The starting design is an 81-residue minibinder that lays its second and third helices against the probable chemoreceptor glutamine deamidase CheD from Planctomycetales. All structures here are computed rather than measured, and each mutation's effect is inferred from how favorably the modelled interface is rated.

CheD target: MQPLVERRPSVVMVGMGQSECGRGEDRFSSILGSCIAICLYSRQRGVGAIAHVVMPASHGRDSAPGKSADTAVPHLLDLLRKEGISARDVEAKIAGGASMFKISAGTLQIGQANITACTAELERVGIPIVGRDVGGDKGRRIHFECGTGQVRVEIIGCPATTL

Starting binder: SQAELKRELRKLKARAYRLINQYKRAREHSDADSPEVKKLKKKIEKAFQKIFKFIAKHGINDPEELELAASFDYAYVFINQ

Predicted starting complex, target first:
């Protein structure tokens, strides 16, 4: 019998436009400026999926499905469906969407556009948003634990919070 | 003109990439709180600010340029950890 290796489960970084699905002790982390992390969770099954959304709309472009709000939510639901999970058993938590470079309100509000688009897409498919930490002018690091659905949010200079 | 806007934006992006490369090299031999690295972080912040202001001022809504702008704010969060 081989000796057990004592180590903590690793954390998988989910970068811009990427998406992942996991269960149990699987943990995902993202660094967020104007991007939104969409974390979907099935409490019944202890399974989660995450997308790091960069843009509010794909505009029909052939790109990674997790990159845009309009393609990311259907994609995450498809990942969960392959695990036998119905969309009606899923809840969402979202974080990010900051406006970090204090630019006047002109035409460039990527963070707010992402918040609006991700929220609208989740609403359209009927997934309740049960936790959110969006907007502001500071970047975030998040940690998503698939087995519990917990999303821990870290902002420099602020106490950590849990969604 | 659109050609002039693209040319100027390209120059701003090139400066940002050069500063990011300088930051990476500096971190190979200096801590994040060293004067050299702190100065580079401030230069990078100003370079990103110029890009975001340029995009906003000229109403640039090309998806590729907006995606690139989002990548710069992502990089800025990463650098400041």
């Amino acid at each position: 019998m081989q000796p057990l290796v004592e180590r903590r489960p690793s954390v998988v970084m989910v970068g811009m436009g990427q998406s992942e699905c996991g269960r149990g002790e699987d943990r995902f982390s993202s660094i967020l400026g104007s991007c939104i992390a969409i974390c979907l969770y099935s409490r019944q099954r202890g399974v989660g999926a995450i997308a790091h959304v960069v843009m509010p709309a794909s505009h029909g472009r052939d790109s990674a499905p997790g990159k845009s709000a309009d393609t990311a939510v259907p994609h995450l639901l498809d990942l969960l469906r392959k695990e036998g999970i119905s969309a009606r058993d899923v809840e969402a938590k979202i974080a990010g969407g900051a406006s970090m470079f204090k630019i006047s309100a002109g035409t460039l509000q990527i963070g707010q556009a992402n918040i609006t688009a991700c929220t609208a897409e989740l609403e359209r498919v009927g997934i309740p948003i049960v936790g959110r930490d969006v907007g502001g002018d500071k970047g975030r690091r998040i940690h998503f634990e698939c087995g519990t659905g917990q999303v821990r949010v870290e902002i420099i200079g602020c106490p950590a919070t849990t969604l | 003109s659109q050609a002039e806007l693209k040319r100027e934006l390209r120059k701003l992006k090139a400066r940002a990439y050069r500063l990011i490369n300088q930051y990476k090299r500096a971190r190979e031999h200096s801590d994040a709180d060293s004067p050299e690295v702190k100065k580079l972080k401030k230069k990078i912040e100003k370079a990103f600010q110029k890009i975001f202001k340029f995009i906003a001022k000229h109403g640039i809504n090309d998806p590729e340029e907006l995606e690139l702008a989002a990548s710069f704010d992502y990089a800025y969060v990463f650098i400041n950890q």

Binder helix 2 meets a hydrophobic target loop, with F48, Q49 and F52 gathered around CheD F101 and I55 against CheD L108. On helix 3, E64 and E67 form salt bridges, D73 hydrogen-bonds to CheD S34, and Y74, V77 and F78 cover CheD I31. This design is the first parent sequence, and a variant replaces it only if predicted binding improves.

Round 1 combines K53→E, L66→G and E67→D, for a large predicted loss. In the parent, K53 grazes CheD I103, L66 rests on CheD I110, and E67 forms salt bridges with CheD R61 and K67. Glycine removes a hydrophobic side chain and can loosen a helix, while aspartate shortens the acid's reach. Either could matter, but the variant has no reliable placement, so its new contacts are unknown.

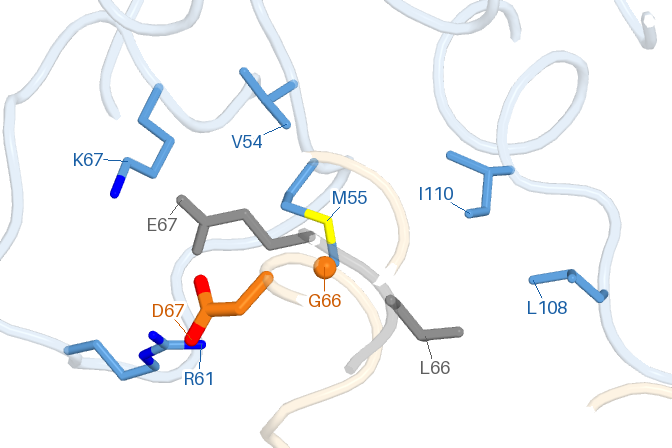
E67→D and L66→G are overlaid on the parent's pose near CheD R61, K67 and I110, with old side chains gray, new ones orange and target residues blue. Throughout, dashed lines are the polar contacts of just the one model drawn; the discussion ignores those that don't recur across predictions.

Round 2 makes F52→Y and F78→Y, and predicted binding is much weaker. F52 normally sits among CheD F101, I103 and L108, and F78 lies on CheD I31. Each mutation adds a hydroxyl that may be costly to bury among these nonpolar groups, although the model is too uncertain to show where either ring ends up.

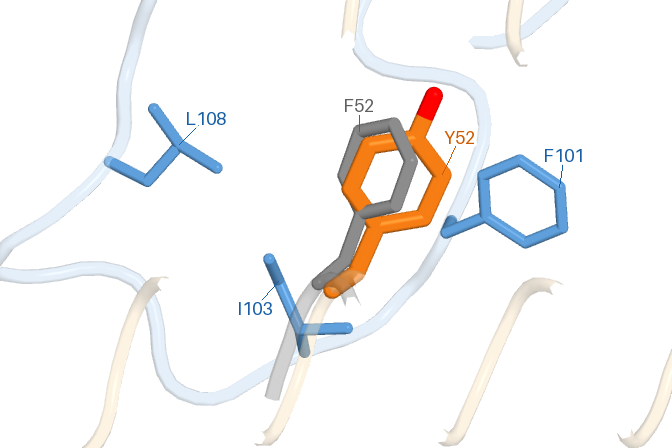
F52→Y is shown with CheD F101, I103 and L108.

In round 3, E45→K and E67→R give a predicted loss. E45 only brushes CheD F101, whereas E67 pairs with two positive target residues. Arginine at 67 would plausibly turn that attraction into repulsion, though no dependable complex emerges to confirm it.

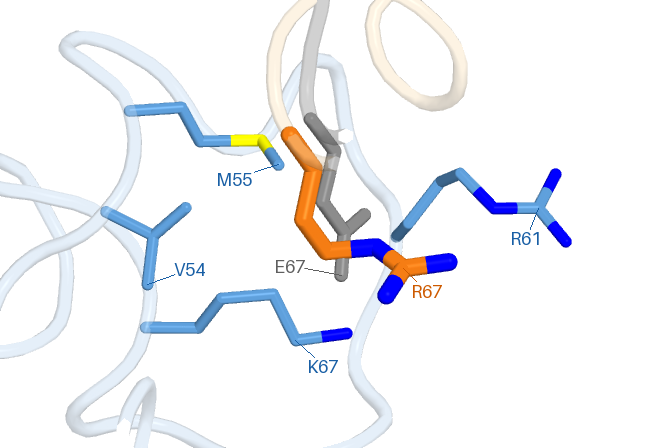
E67→R appears beside CheD V54, M55, R61 and K67.

Round 4 tries A56→T, E67→V and Y74→V, and the predicted loss is large. The parent's A56 makes only light contact, but Y74 spreads across CheD M16, I31 and H52. Valine can supply neither that broad surface nor the charge of E67, and all three replacements are β-branched, which helices tend to disfavor. With the binding mode unresolved, these causes cannot be separated.

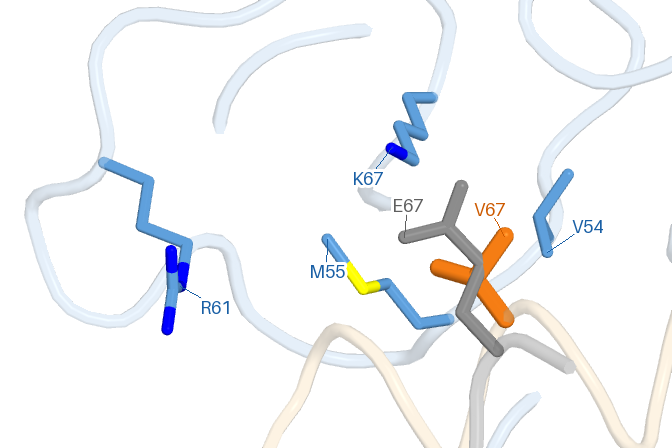
E67→V is drawn with CheD V54, M55, R61 and K67.

Round 5 introduces E45→D, A70→V and Y74→R, leaving predicted binding far weaker. A70 lies just within reach of CheD M16, S34, V54 and I110, where valine may be crowded. Arginine at 74 also puts a charge where an aromatic ring covers a largely nonpolar patch. Both readings rest on the parent, since the variant cannot be placed with confidence.

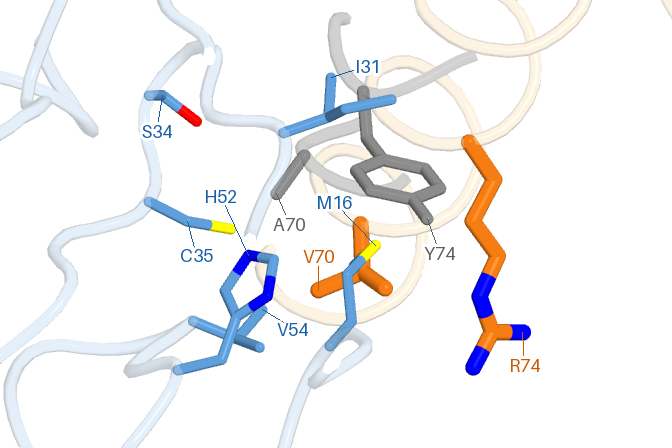
Y74→R and A70→V are overlaid on the parent's pose near CheD M16, I31, S34 and H52.

With E45→R, Q49→R and A70→Q, round 6 produces a large predicted loss. In the parent, Q49 leans on CheD F101 with E45 nearby, so two arginines here might be repelled by the adjacent CheD K102. Glutamine may also be too bulky for the space around A70. The new arrangement is too uncertain to decide.

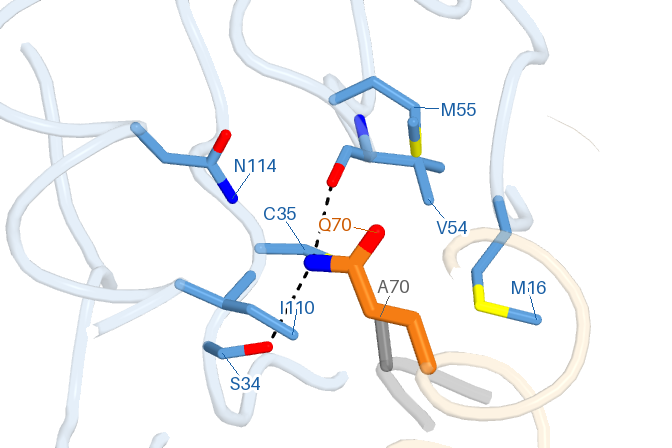
A70→Q is shown among CheD M16, S34, V54 and I110.

Round 7 tests Q49→F, Y76→M and F78→Y, and predicted binding weakens sharply. Y76 ordinarily lies against CheD M100 and F101, and flexible methionine may be a poor substitute for its flat ring. F78→Y has now appeared in two variants that lack a trustworthy fit, but always with other mutations, so its own cost is unknown.

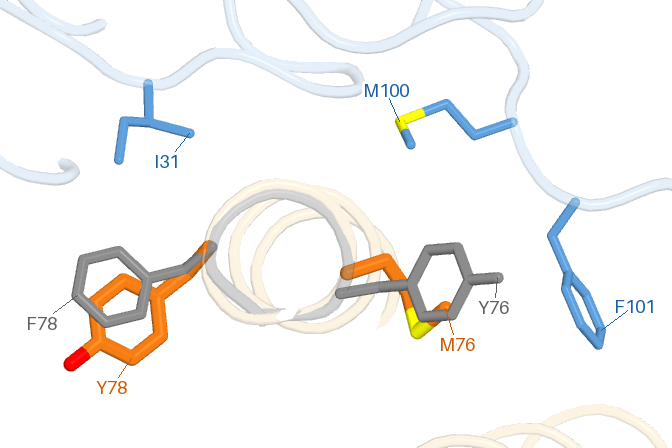
Y76→M and F78→Y appear with CheD I31, M100 and F101.

Round 8 pairs Q49→I with K53→L, and the result is a predicted loss. The original residues face CheD F101 and I103, so hydrophobic replacements look chemically reasonable. Yet the variant finds no well-defined position, and the parent's contacts do not explain why.

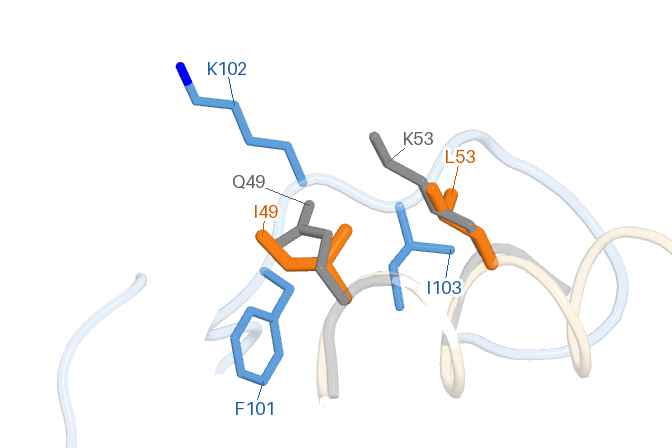
Q49→I and K53→L are drawn beside CheD F101, K102 and I103.

In round 9, P63→N and D73→T make predicted binding much weaker. P63 rests against CheD R61 at the start of helix 3, and D73 hydrogen-bonds to both the backbone and side chain of CheD S34. Threonine probably cannot reproduce the carboxylate's bonds, and losing proline may alter the helix's first turn. No reliable structure distinguishes these possibilities.

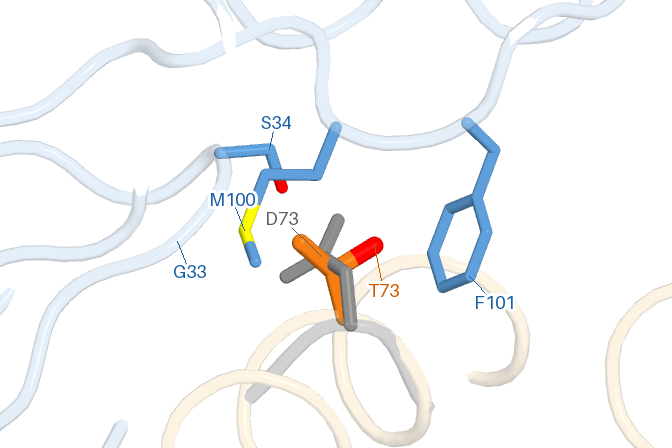
D73→T is shown with CheD G33, S34, M100 and F101.

Round 10 combines E67→N and A70→V, at a large predicted loss. Neutral asparagine cannot keep the salt bridges to CheD R61 and K67, and valine again adds bulk close to the target surface. Either might account for the poorly determined complex.

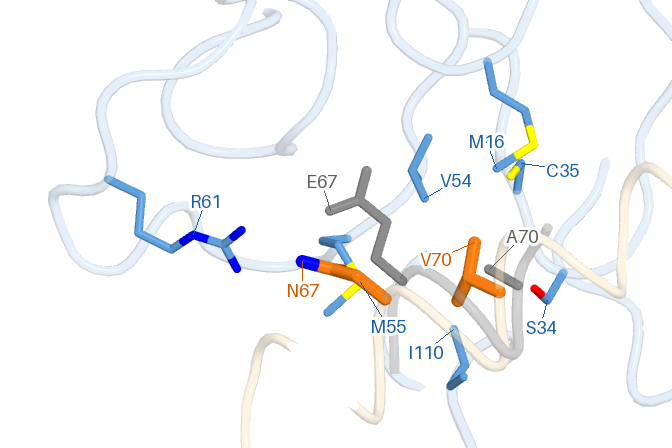
E67→N and A70→V are overlaid on the parent's pose near CheD M16, V54, M55 and R61.

Round 11 makes L66→I, E67→D and A69→R, and predicted binding is weaker. The mutations at 66 and 69 change the shape and charge offered to CheD I110, while aspartate keeps the charge at 67 on a shorter arm. Placement is again uncertain, but the result fits the idea that glutamate's length matters too.

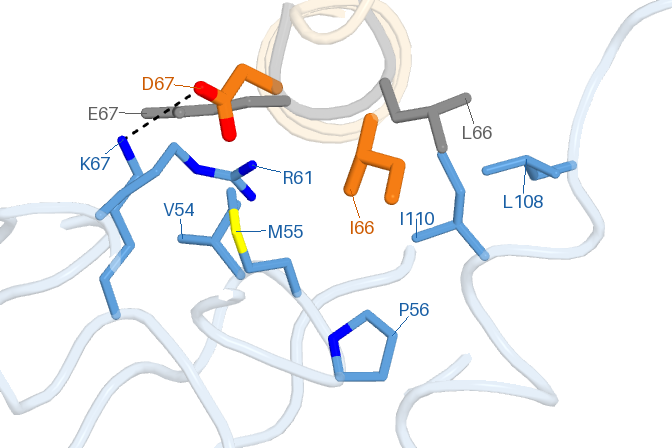
E67→D and L66→I appear near CheD M55, R61, K67 and I110.

Round 12 brings G59→A, S71→R and Y74→Q, and a large predicted loss follows. G59 is a loop residue with no consistent target contact, while S71 and Y74 both touch CheD M16. A long cation and a polar amide may suit that nonpolar neighbor poorly, though the model offers no firm view of them.

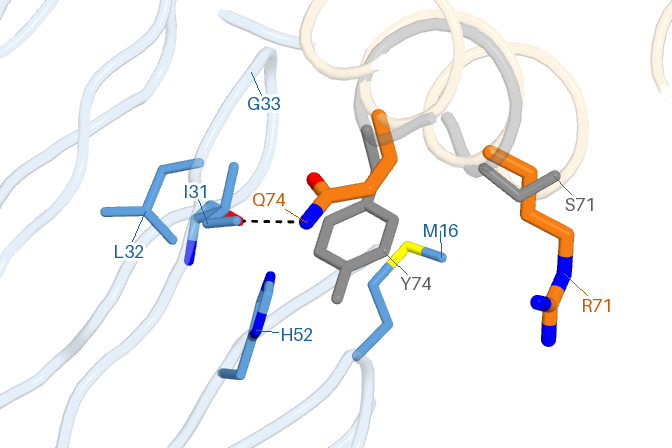
Y74→Q and S71→R are drawn with CheD M16, I31 and H52.

In round 13, E45→R and Q81→N leave predicted binding essentially unchanged. R45, like the glutamate before it, only skims the target loop. Q81 lies on CheD I31 and hydrogen-bonds to CheD R141, whereas the shorter N81 merely grazes CheD R141 and I156. D73 also loses its bond to the backbone of CheD S34. These changes appear tolerable together, and the starting design remains the parent sequence.

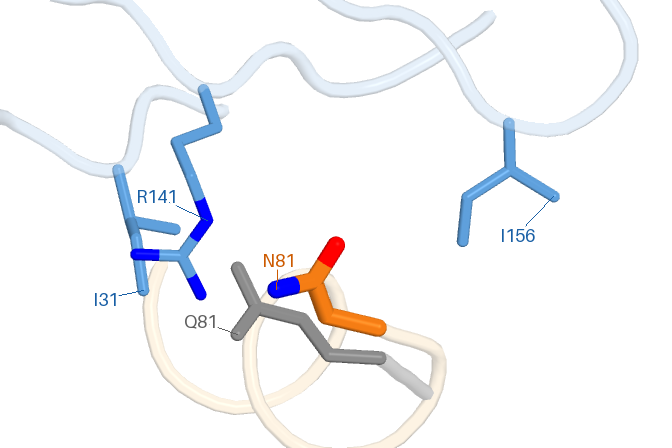
Q81→N is shown beside CheD I31, R141 and I156.

Round 14 pairs K53→E with Q81→M, for a large predicted gain. Where K53 scarcely reaches CheD I103, E53 hydrogen-bonds to the backbone and side chain of CheD S104. M81 gives up glutamine's hydrogen bond and settles against CheD R140, R141 and I156, plausibly using the nonpolar stems of the arginines. Elsewhere, Q49 gains a bond to the backbone of CheD K102 and A56 closes on CheD I103, while F52 eases away from that residue and L66 from CheD I110.

Neither mutation is tested alone, so the credit cannot be divided. K53→E was also present in round 1, which suggests that its companions caused the loss there. This variant becomes the parent sequence.

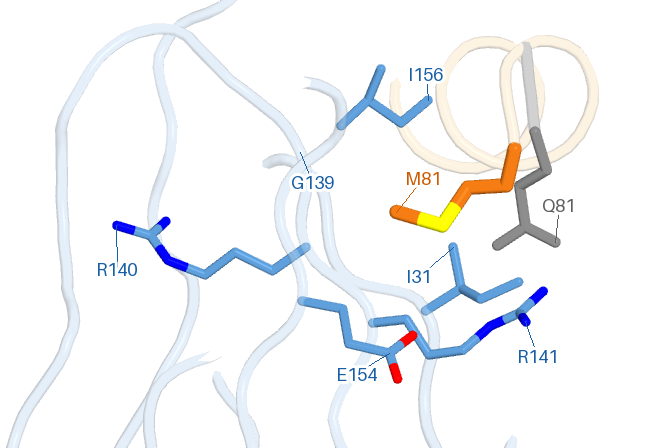
Q81→M appears among CheD I31, R140, R141 and I156.

Round 15 adds E45→Y, F48→I and E64→D, and predicted binding is stronger. Y45 turns a glancing contact into packing against CheD F101, with hydrogen bonds to the backbone of CheD M100 and K102. Tyrosine seems well suited to a loop offering both an aromatic ring and accessible backbone groups. I48 preserves the contact with CheD F101, and D64 forms a salt bridge to CheD R61, which E64 only brushes in the current parent. A56 also gains contact with CheD G106, while Q49 loses its packing against CheD F101 and L66 against CheD M55. All three mutations pass into the parent sequence, their separate contributions unresolved.

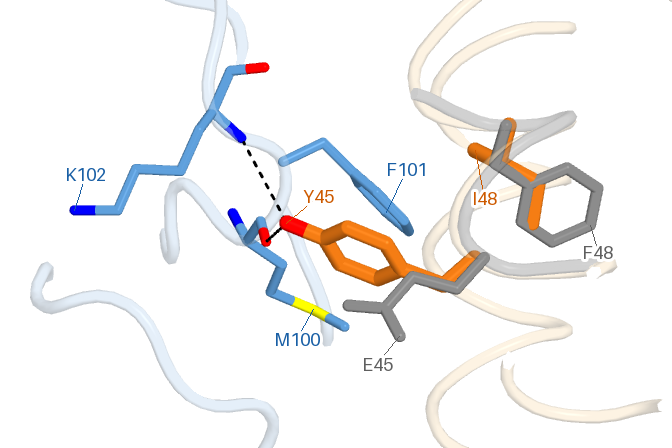
E45→Y and F48→I are drawn with CheD M100, F101 and K102.

Round 16 tries S71→E, D73→N and V77→A, giving a predicted loss. E71 still touches CheD M16. N73 stays against CheD S34 and F101 but loses both hydrogen bonds to the serine, and A77 keeps CheD M100 while falling short of CheD I31 and G139. The missing bonds and reduced hydrophobic cover are both plausible causes, and a new contact between M81 and CheD I31 does not appear to compensate. The parent sequence is kept.

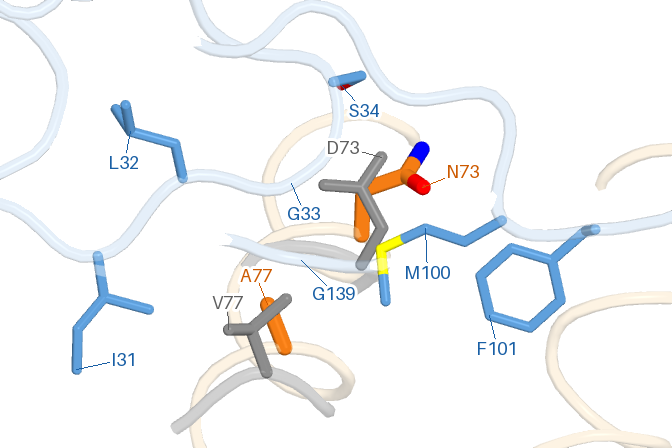
D73→N and V77→A are shown near CheD I31, S34, M100, F101 and G139.

The best design overall is therefore that of round 15, carrying E45→Y, F48→I, K53→E, E64→D and Q81→M. Its interface is modelled with confidence, and its predicted binding is much stronger than that of the starting design.

Final binder: SQAELKRELRKLKARAYRLINQYKRAREHSDADSPEVKKLKKKIYKAIQKIFEFIAKHGINDPDELELAASFDYAYVFINM

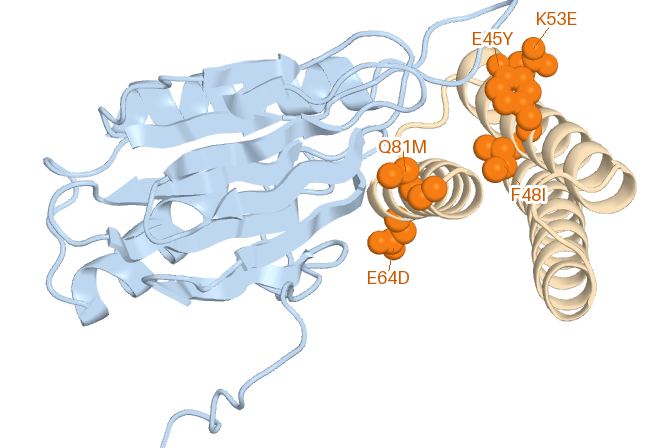
The final complex shows CheD in pale blue and the binder in pale orange, with side chains that differ from the start as orange spheres.

The predictions favor a binder whose helix 2 offers the CheD loop from M100 to L108 both nonpolar surface and hydrogen bonds. Y45, I48 and F52 surround CheD F101, I55 and the small A56 meet the loop farther along, and Y45 and Q49 bond to its backbone. Glutamate is favored at 53, although its bonds to CheD S104 are uncertain, since the final model shows it simply lying against CheD I103.

Along helix 3, the favored pattern starts with acids, D64 for CheD R61 and the longer E67 for CheD K67. It continues with small residues at 70 and 71, aspartate at 73 for CheD S34, and aromatic or hydrophobic side chains at 74, 76, 77 and 78. Methionine at 81 extends the interface to CheD R141 and I156. Because every round combines mutations, the cautions are provisional, but the predictions argue against replacing E67 or D73, enlarging A70, removing the ring at 74 or 76, trimming V77, or adding hydroxyls to F52 and F78.